Nanobody design against a DUF3806 domain

A tryptophan on one of the target's helices lies in this binding site, among other hydrophobic side chains, arginines and many acidic residues. The target is a DUF3806 domain-containing protein from Intrasporangium chromatireducens, and the binder is a nanobody, numbered sequentially. Every structure and outcome here is computed, and none is measured in a lab.

Target sequence: MAVFGPSGFDEPQNLAELLHRHERLASWLAADGRALRHDRAGVAEVDSLLDGWRDDREIGPMVGNEVGPYLGCVVVDAVPEAHWSVRPNGQPVVSVAGQELNVIEIVARRLDTGHPRLPDVLDGATERR

Starting nanobody: QVQLQESGGGLVQPGGSLRLSCAASGDTSGIGVVGWYRQAPGHQRELVAVKIGRRTPAYTESVKGRFTISRDNARKMVYLQMNSLKPEDTAVYYCNAQSSSWRGSYFYRDDYWGQGTQVTVSS

In silico complex, binder last:
């Protein structure tokens, strides 16, 4: 399976492998003395950092690209029916009970408007099972 | 692709100051994170300072209040002002830059590193 598109990245082999690579986000948290957790508490901690990047057009897309897949992985881990799929435009989404979560766009909206809070996204996905 | 080149290292006495510079060349438009790392002999490379977008920079505890990272996007420069230098600050200092982007269906993560500049603090 190609990663996020027909050929993937320079060397990407698999969408799931690329989406689970959170080393960069983990290093950003480590710079603040924090560890990246893969649970609701981790999502809340990452969400608390997003306000510092609101309206930062220089880093906003990068934050969405790193945080979106992380949020999606936590949802997939927490919700048994949830799974990754790819829209025709190549963007990854998490499918939960027939609904799609475009996690990259969700983070972009959170940065732009302050909502939704990322723990609320996880809670909503959990309740939809 | 981005190339990074550090300068400004040297020998300085304890209590002295140095200003490290990192010149970036190439397509720097996608760089959202810049940082400085250091490596002393026998030790692993460690974070010194990082600036993630416009957030207040973060620093390792041992340099807080003494070191300041800054970025000049117009000049494609990253700086590390080092004041009140101590012998334990002796290391090779490396500039780092990070980018990622979605170009069509492709996801890119790039980490760029300079070759390093030696800082030696001794009497």
């Amino acid at each position: 399976m190609a990663v996020f598109g027909p050929s993937g990245f320079d060397e990407p082999q698999n969408l799931a492998e690329l989406l689970h690579r959170h080393e960069r986000l983990a290093s950003w948290l480590a710079a603040d003395g924090r560890a990246l957790r893969h649970d609701r508490a981790g999502v809340a901690e990452v969400d608390s950092l997003l306000d510092g990047w609101r309206d930062d057009r220089e880093i906003g897309p990068m934050v969405g690209n790193e945080v979106g897949p992380y949020l999606g992985c936590v949802v997939v881990d927490a919700v048994p029916e949830a799974h990754w799929s790819v829209r025709p435009n190549g963007q990854p989404v998490v499918s939960v009970a027939g609904q799609e979560l475009n996690v990259i766009e969700i983070v972009a909206r959170r940065l732009d408007t302050g909502h939704p809070r990322l723990p609320d996204v996880l809670d909503g996905a959990t309740e939809r099972r | 692709q981005v190339q990074l080149q550090e300068s400004g290292g040297g020998l300085v006495q304890p209590g002295g100051s140095l200003r490290l510079s990192c010149a970036a060349s190439g397509d720097t438009s996608g760089i959202g994170v810049v940082g400085w790392y250091r490596q002393a002999p026998g030790h692993q490379r460690e974070l010194v300072a990082v600036k993630i977008g416009r957030r207040t920079p973060a620093y390792t505890e041992s340099v807080k209040g003494r070191f300041t990272i800054s970025r000049d996007n117009a000049r494609k420069m990253v700086y590390l002002q080092m004041n009140s230098l101590k012998p334990e600050d002796t290391a090779v200092y490396y500039c780092n830059a990070q980018s990622s982007s979605w170009r069509g269906s492709y996801f890119y993560r790039d980490d760029y590193w300079g070759q390093g500049t030696q800082v030696t603090v001794s009497s």

Initially, the binder's Val33 and Ile52 rest against that tryptophan, Trp28. CDR2 also reaches the target's Trp53 and Asp56, while CDR3 meets its Arg24, Asn65 and Glu66. Each candidate changes the binder and is compared with the working design, the best so far.

Ser99→Val/Ser105→Gly, both in CDR3, leaves the modelled interface about level and is not kept. Residue 99 hydrogen-bonds to the target's Arg24 through its backbone, which valine does equally well. Residue 105 only grazes the target in either form. New contacts from the binder's Tyr106 and Phe107 to the target's N-terminal stretch bring no net benefit.

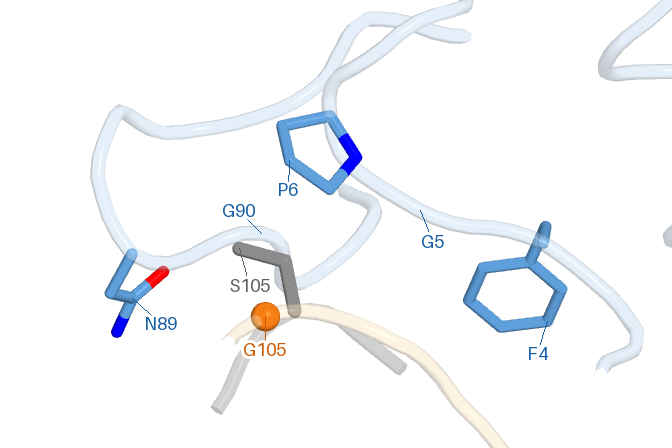
Ser105→Gly near target Phe4, Pro6 and Asn89, with the old side chain gray, the new one orange and target residues blue. Only one of the repeated predictions is pictured each time, with dashes for its possible hydrogen bonds; only those that persist from model to model count as bonds in the text.

Ala58→Tyr in CDR2 gives a predicted gain and enters the working design. Both side chains lie against the target's Ala31. The larger ring may cover this small helical residue more fully, though no new partner appears to explain the gain.

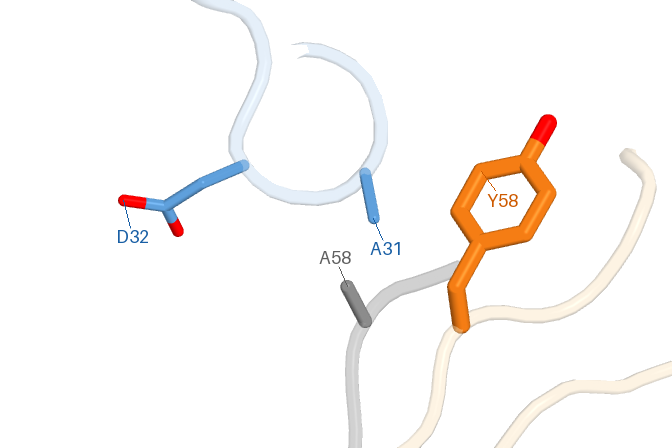
Ala58→Tyr beside target Ala31 and Asp32.

With Arg109→Glu in CDR3, the modelled interface deteriorates sharply. The arginine forms a salt bridge with the target's Glu66, hydrogen-bonds to the backbone of Arg21 and lies along Arg24 despite their like charges. Glutamate yields no reliable complex, plausibly because it faces Glu66 with a negative charge and cannot donate the hydrogen bond.

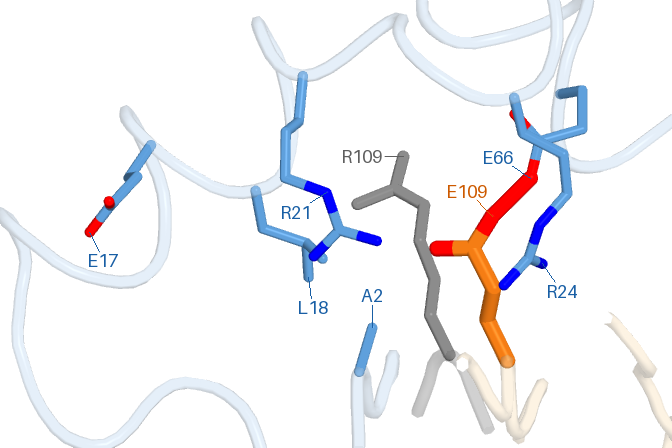
Arg109→Glu with target Arg21, Arg24 and Glu66.

The predicted effect of Arg54→Ile in CDR2 is strongly negative. The arginine pairs with the target's Asp56 and hydrogen-bonds to the backbone of Asp55. Isoleucine offers this acidic loop neither charge nor a polar group, which may be why the binder is no longer placed with confidence.

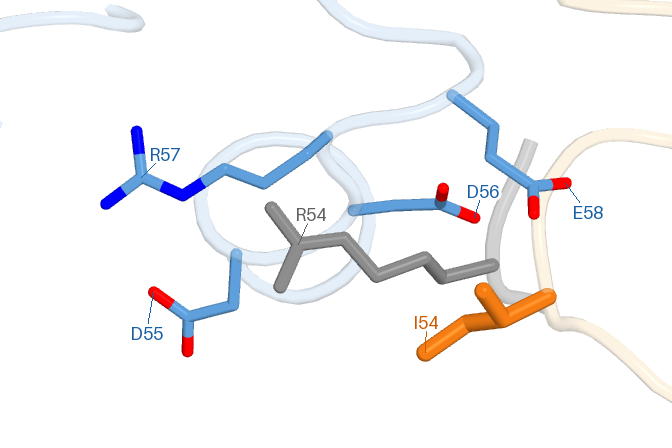
Arg54→Ile by target Asp55, Asp56 and Glu58.

Arg109→Lys/Asp110→Ser in CDR3 brings a large predicted loss. Lysine preserves the salt bridge to the target's Glu66, and serine preserves the backbone hydrogen bond to Arg24. However, residue 109 leaves Arg24 for Leu18 and the pose shifts, parting the binder's Val33 from Trp28 and its Ile52 from Trp53. Retaining the salt bridge is apparently not enough, although either change could be responsible.

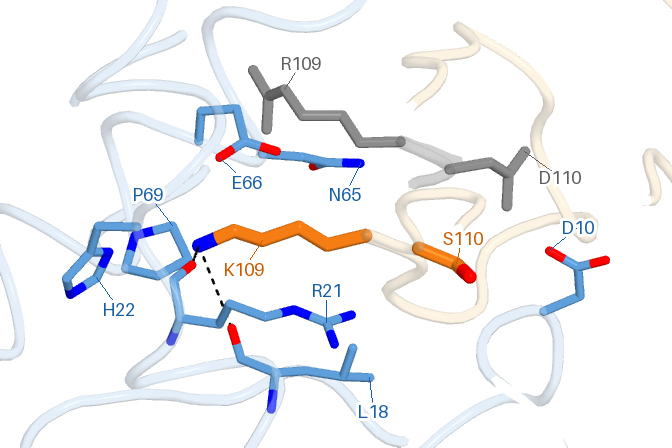
Arg109→Lys/Asp110→Ser near target Leu18, Arg21 and Glu66, with the old binder laid onto the new pose.

The modelled interface improves with Val50→Leu in CDR2, and the leucine is carried forward. Valine has no consistent target contact, whereas the longer leucine just reaches Ala31. A little more hydrophobic cover on this helix is a possible reason, though the contact is faint.

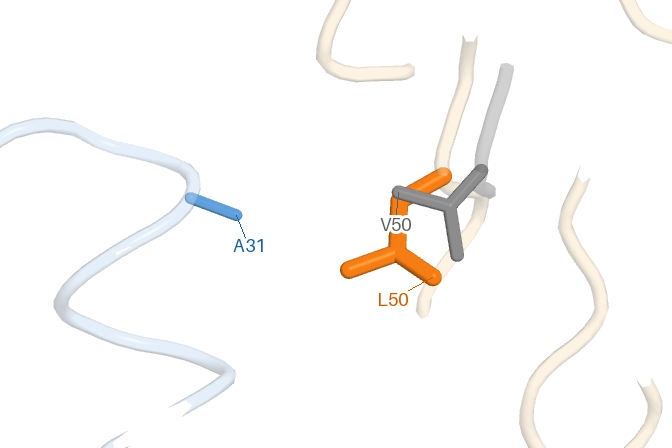
Val50→Leu next to target Ala31.

For Tyr108→Leu in CDR3, the predicted loss is large. Tyrosine lies against the target's Glu11, and leucine leaves no dependable pose. The ring may suit this polar edge or support the loop's shape, but the contact alone hardly explains so large an effect.

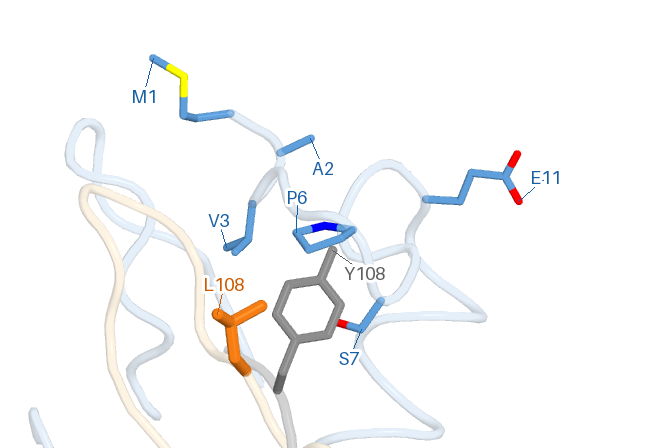
Tyr108→Leu near target Pro6, Ser7 and Glu11.

Arg55→Asp in CDR2 has a strongly negative predicted effect. In the working design, arginine stretches over the target's Leu49, Gly52 and Trp53 and hydrogen-bonds to the Leu49 backbone. No convincing complex forms with aspartate, which is probably too short and poorly charged for a surface already rich in acids.

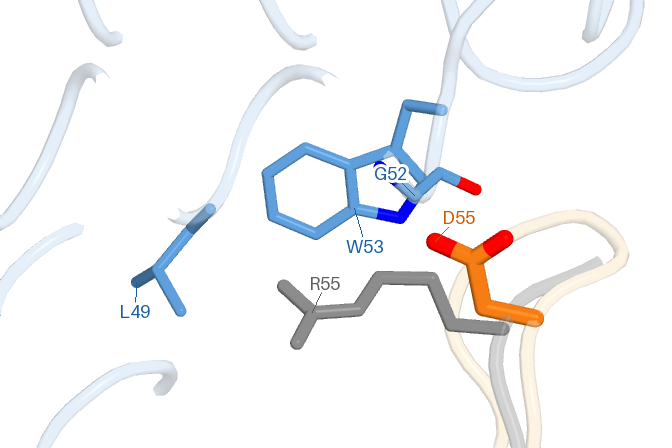
Arg55→Asp with target Leu49, Gly52 and Trp53, the variant laid onto the earlier pose.

Pro57→Thr/Tyr106→His produces a predicted gain, and both changes join the working design. Residue 57, in CDR2, makes no lasting target contact in either form. In CDR3, histidine settles against the target's Asp10 and Glu11, where tyrosine has no regular partner. The binder's Arg55 also moves its hydrogen bonding from the backbone of the target's Leu49 to that of Gly52 and Arg54. Histidine may suit the acidic pair, and removing proline may let CDR2 adjust, but their contributions cannot be separated.

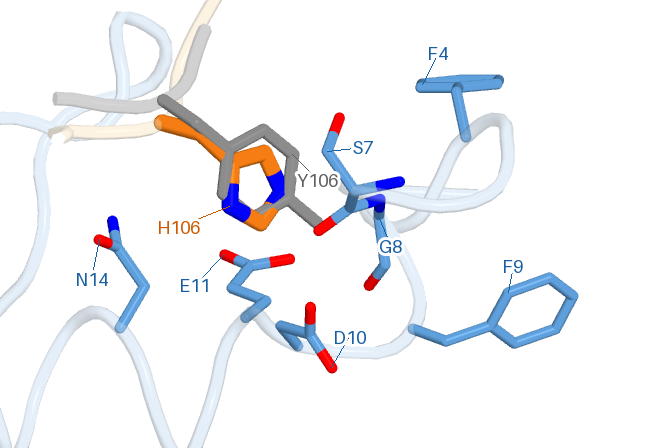
Tyr106→His beside target Asp10, Glu11 and Asn14.

The modelled interface deteriorates greatly with Ser100→Tyr in CDR3. Serine only brushes the target's Arg24, Met62 and Asn65, yet tyrosine gives no trustworthy pose. The position may leave too little room for a larger side chain.

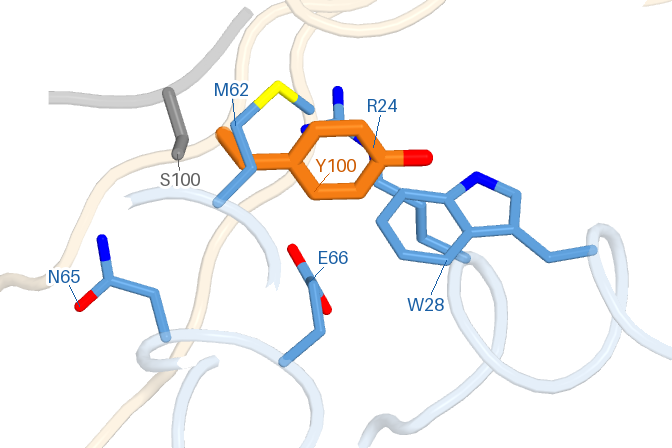
Ser100→Tyr among target Arg24, Met62 and Asn65, the variant laid onto the earlier pose.

Gly32→Tyr/Arg109→Tyr results in a large predicted loss, with no reliable placement of the binder. Gly32 in CDR1 lies close to the target's Glu58, Ile59 and Met62, where a ring might not fit. Tyrosine at 109 gives up the charge that pairs with Glu66. Either change could account for the outcome.

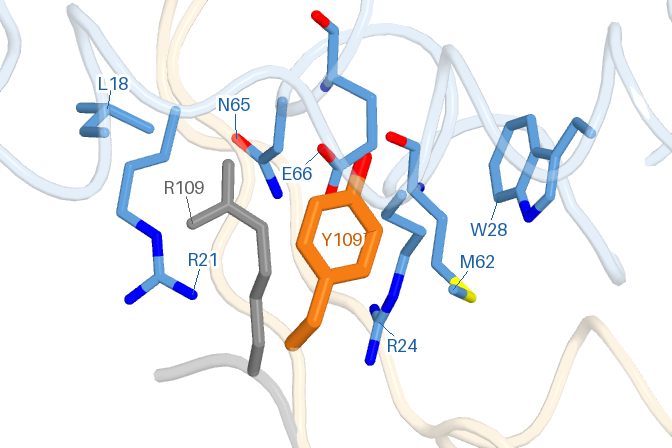
Arg109→Tyr with target Arg21, Arg24 and Glu66, the variant laid onto the earlier pose.

For Tyr58→Leu/Ser100→Val, the predicted effect is strongly negative. Tyr58 by now covers the target's Ala31 and Asp32, while Ser100 makes only light contact, and the variant has no credible pose. Crowding by branched valine would agree with the tyrosine result at 100, but this pair does not isolate it.

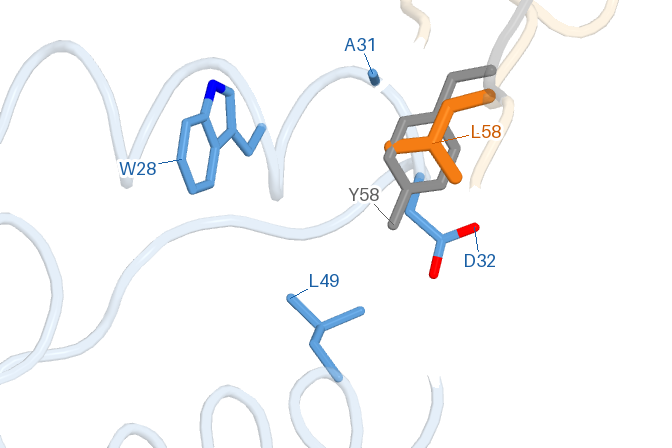
Tyr58→Leu near target Trp28, Ala31 and Asp32.

Gly53→Phe/Gly104→Asn makes the modelled interface deteriorate severely, leaving the pose uncertain. Gly53 in CDR2 skims the target's Asp56, Glu58 and Ile59, and Gly104 in CDR3 skims Asn89. Glycine permits close approach and unusual backbone angles, either of which might be needed at one or both positions.

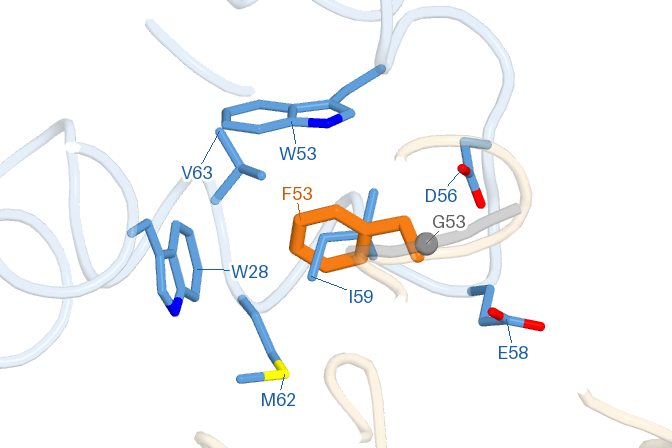
Gly53→Phe by target Asp56, Glu58 and Ile59, the variant laid onto the earlier pose.

A predicted loss follows Thr56→Ser in CDR2. Threonine both hydrogen-bonds to the target's Trp53 and rests against it. Serine retains the hydroxyl but holds neither contact, suggesting that threonine's methyl group adds packing and helps orient the bond.

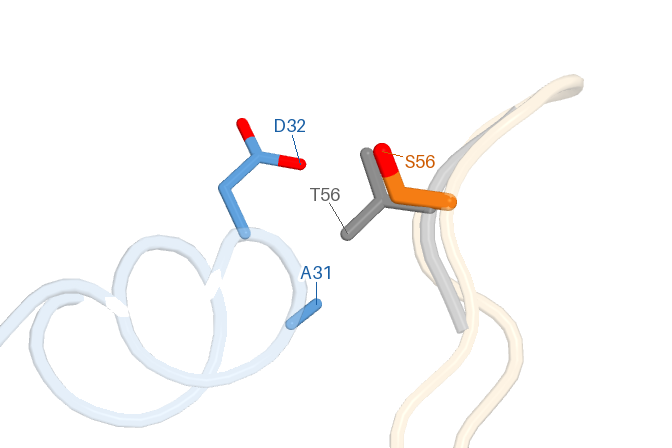
Thr56→Ser with target Ala31 and Asp32, the old binder laid onto the new pose.

Leu50→Glu in CDR2 carries a large predicted loss. Leucine at this stage sits against the target's Trp28 as well as Ala31, and glutamate gives no dependable complex. Burying a charge against these nonpolar residues is likely costly.

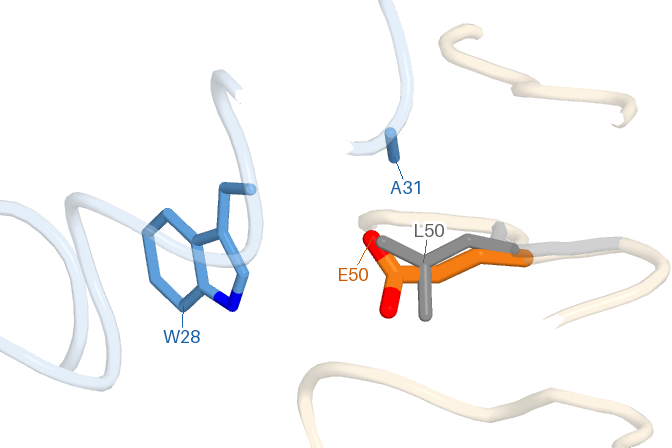
Leu50→Glu at target Trp28 and Ala31, the variant laid onto the earlier pose.

With Tyr58→Pro in CDR2, the predicted effect is about neutral, so tyrosine stays. Proline touches the same target residues, Ala31 and Asp32, while CDR3 picks up contacts along Glu11, Pro12 and Gln13. An aromatic ring therefore seems unnecessary at 58.

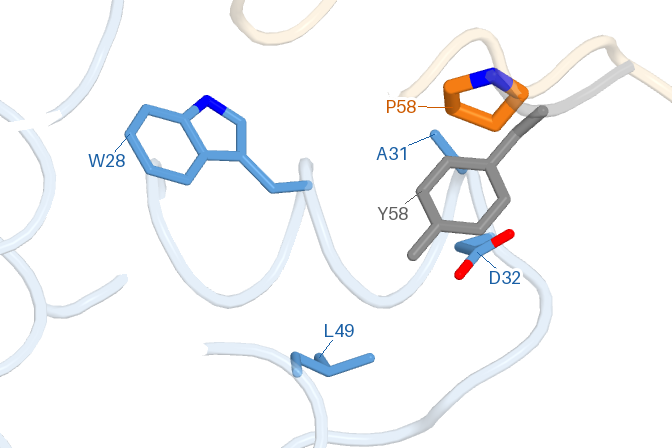
Tyr58→Pro beside target Ala31 and Asp32.

The best design overall carries Val50→Leu/Pro57→Thr/Ala58→Tyr/Tyr106→His. Its modelled interface is confidently predicted and much improved over the start.

Final nanobody: QVQLQESGGGLVQPGGSLRLSCAASGDTSGIGVVGWYRQAPGHQRELVALKIGRRTTYYTESVKGRFTISRDNARKMVYLQMNSLKPEDTAVYYCNAQSSSWRGSHFYRDDYWGQGTQVTVSS

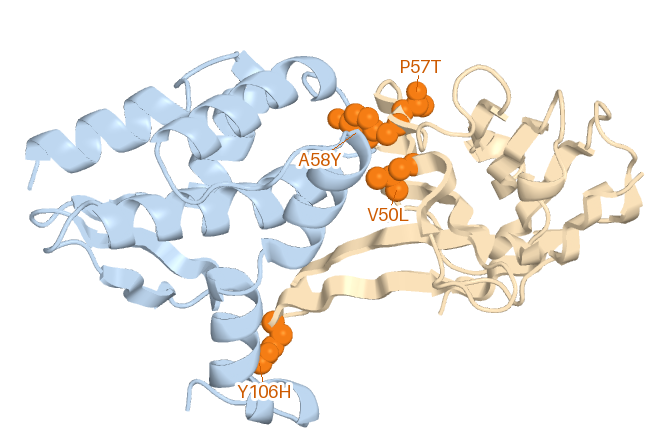
The final complex, with the target pale blue, the binder pale orange and side chains that differ from the start as orange spheres.

The predictions favor hydrophobic cover over the target's Trp28 and Ala31, supplied by the binder's Val33, Leu50 and Ile52, with tyrosine or proline at 58. They favor threonine at 56 against Trp53, arginines at 54 and 55 near the acidic loop, and arginine at 109 opposite Glu66. Tyrosine is preferred to leucine at 108, and His106 is favored at least in combination with Thr57. The final model also places the binder's Gln98 and Asp111 on Arg24, Arg71 and Asn73 on Glu58, and Trp102 and Phe107 on Leu18 and Asn65, though no candidate tests them.

The predictions argue against acidic residues at binder positions 50, 55 and 109, isoleucine at 54 and bulk at 100. Replacing Gly32, Gly53 or Gly104 also looks risky, although that evidence comes only from paired changes.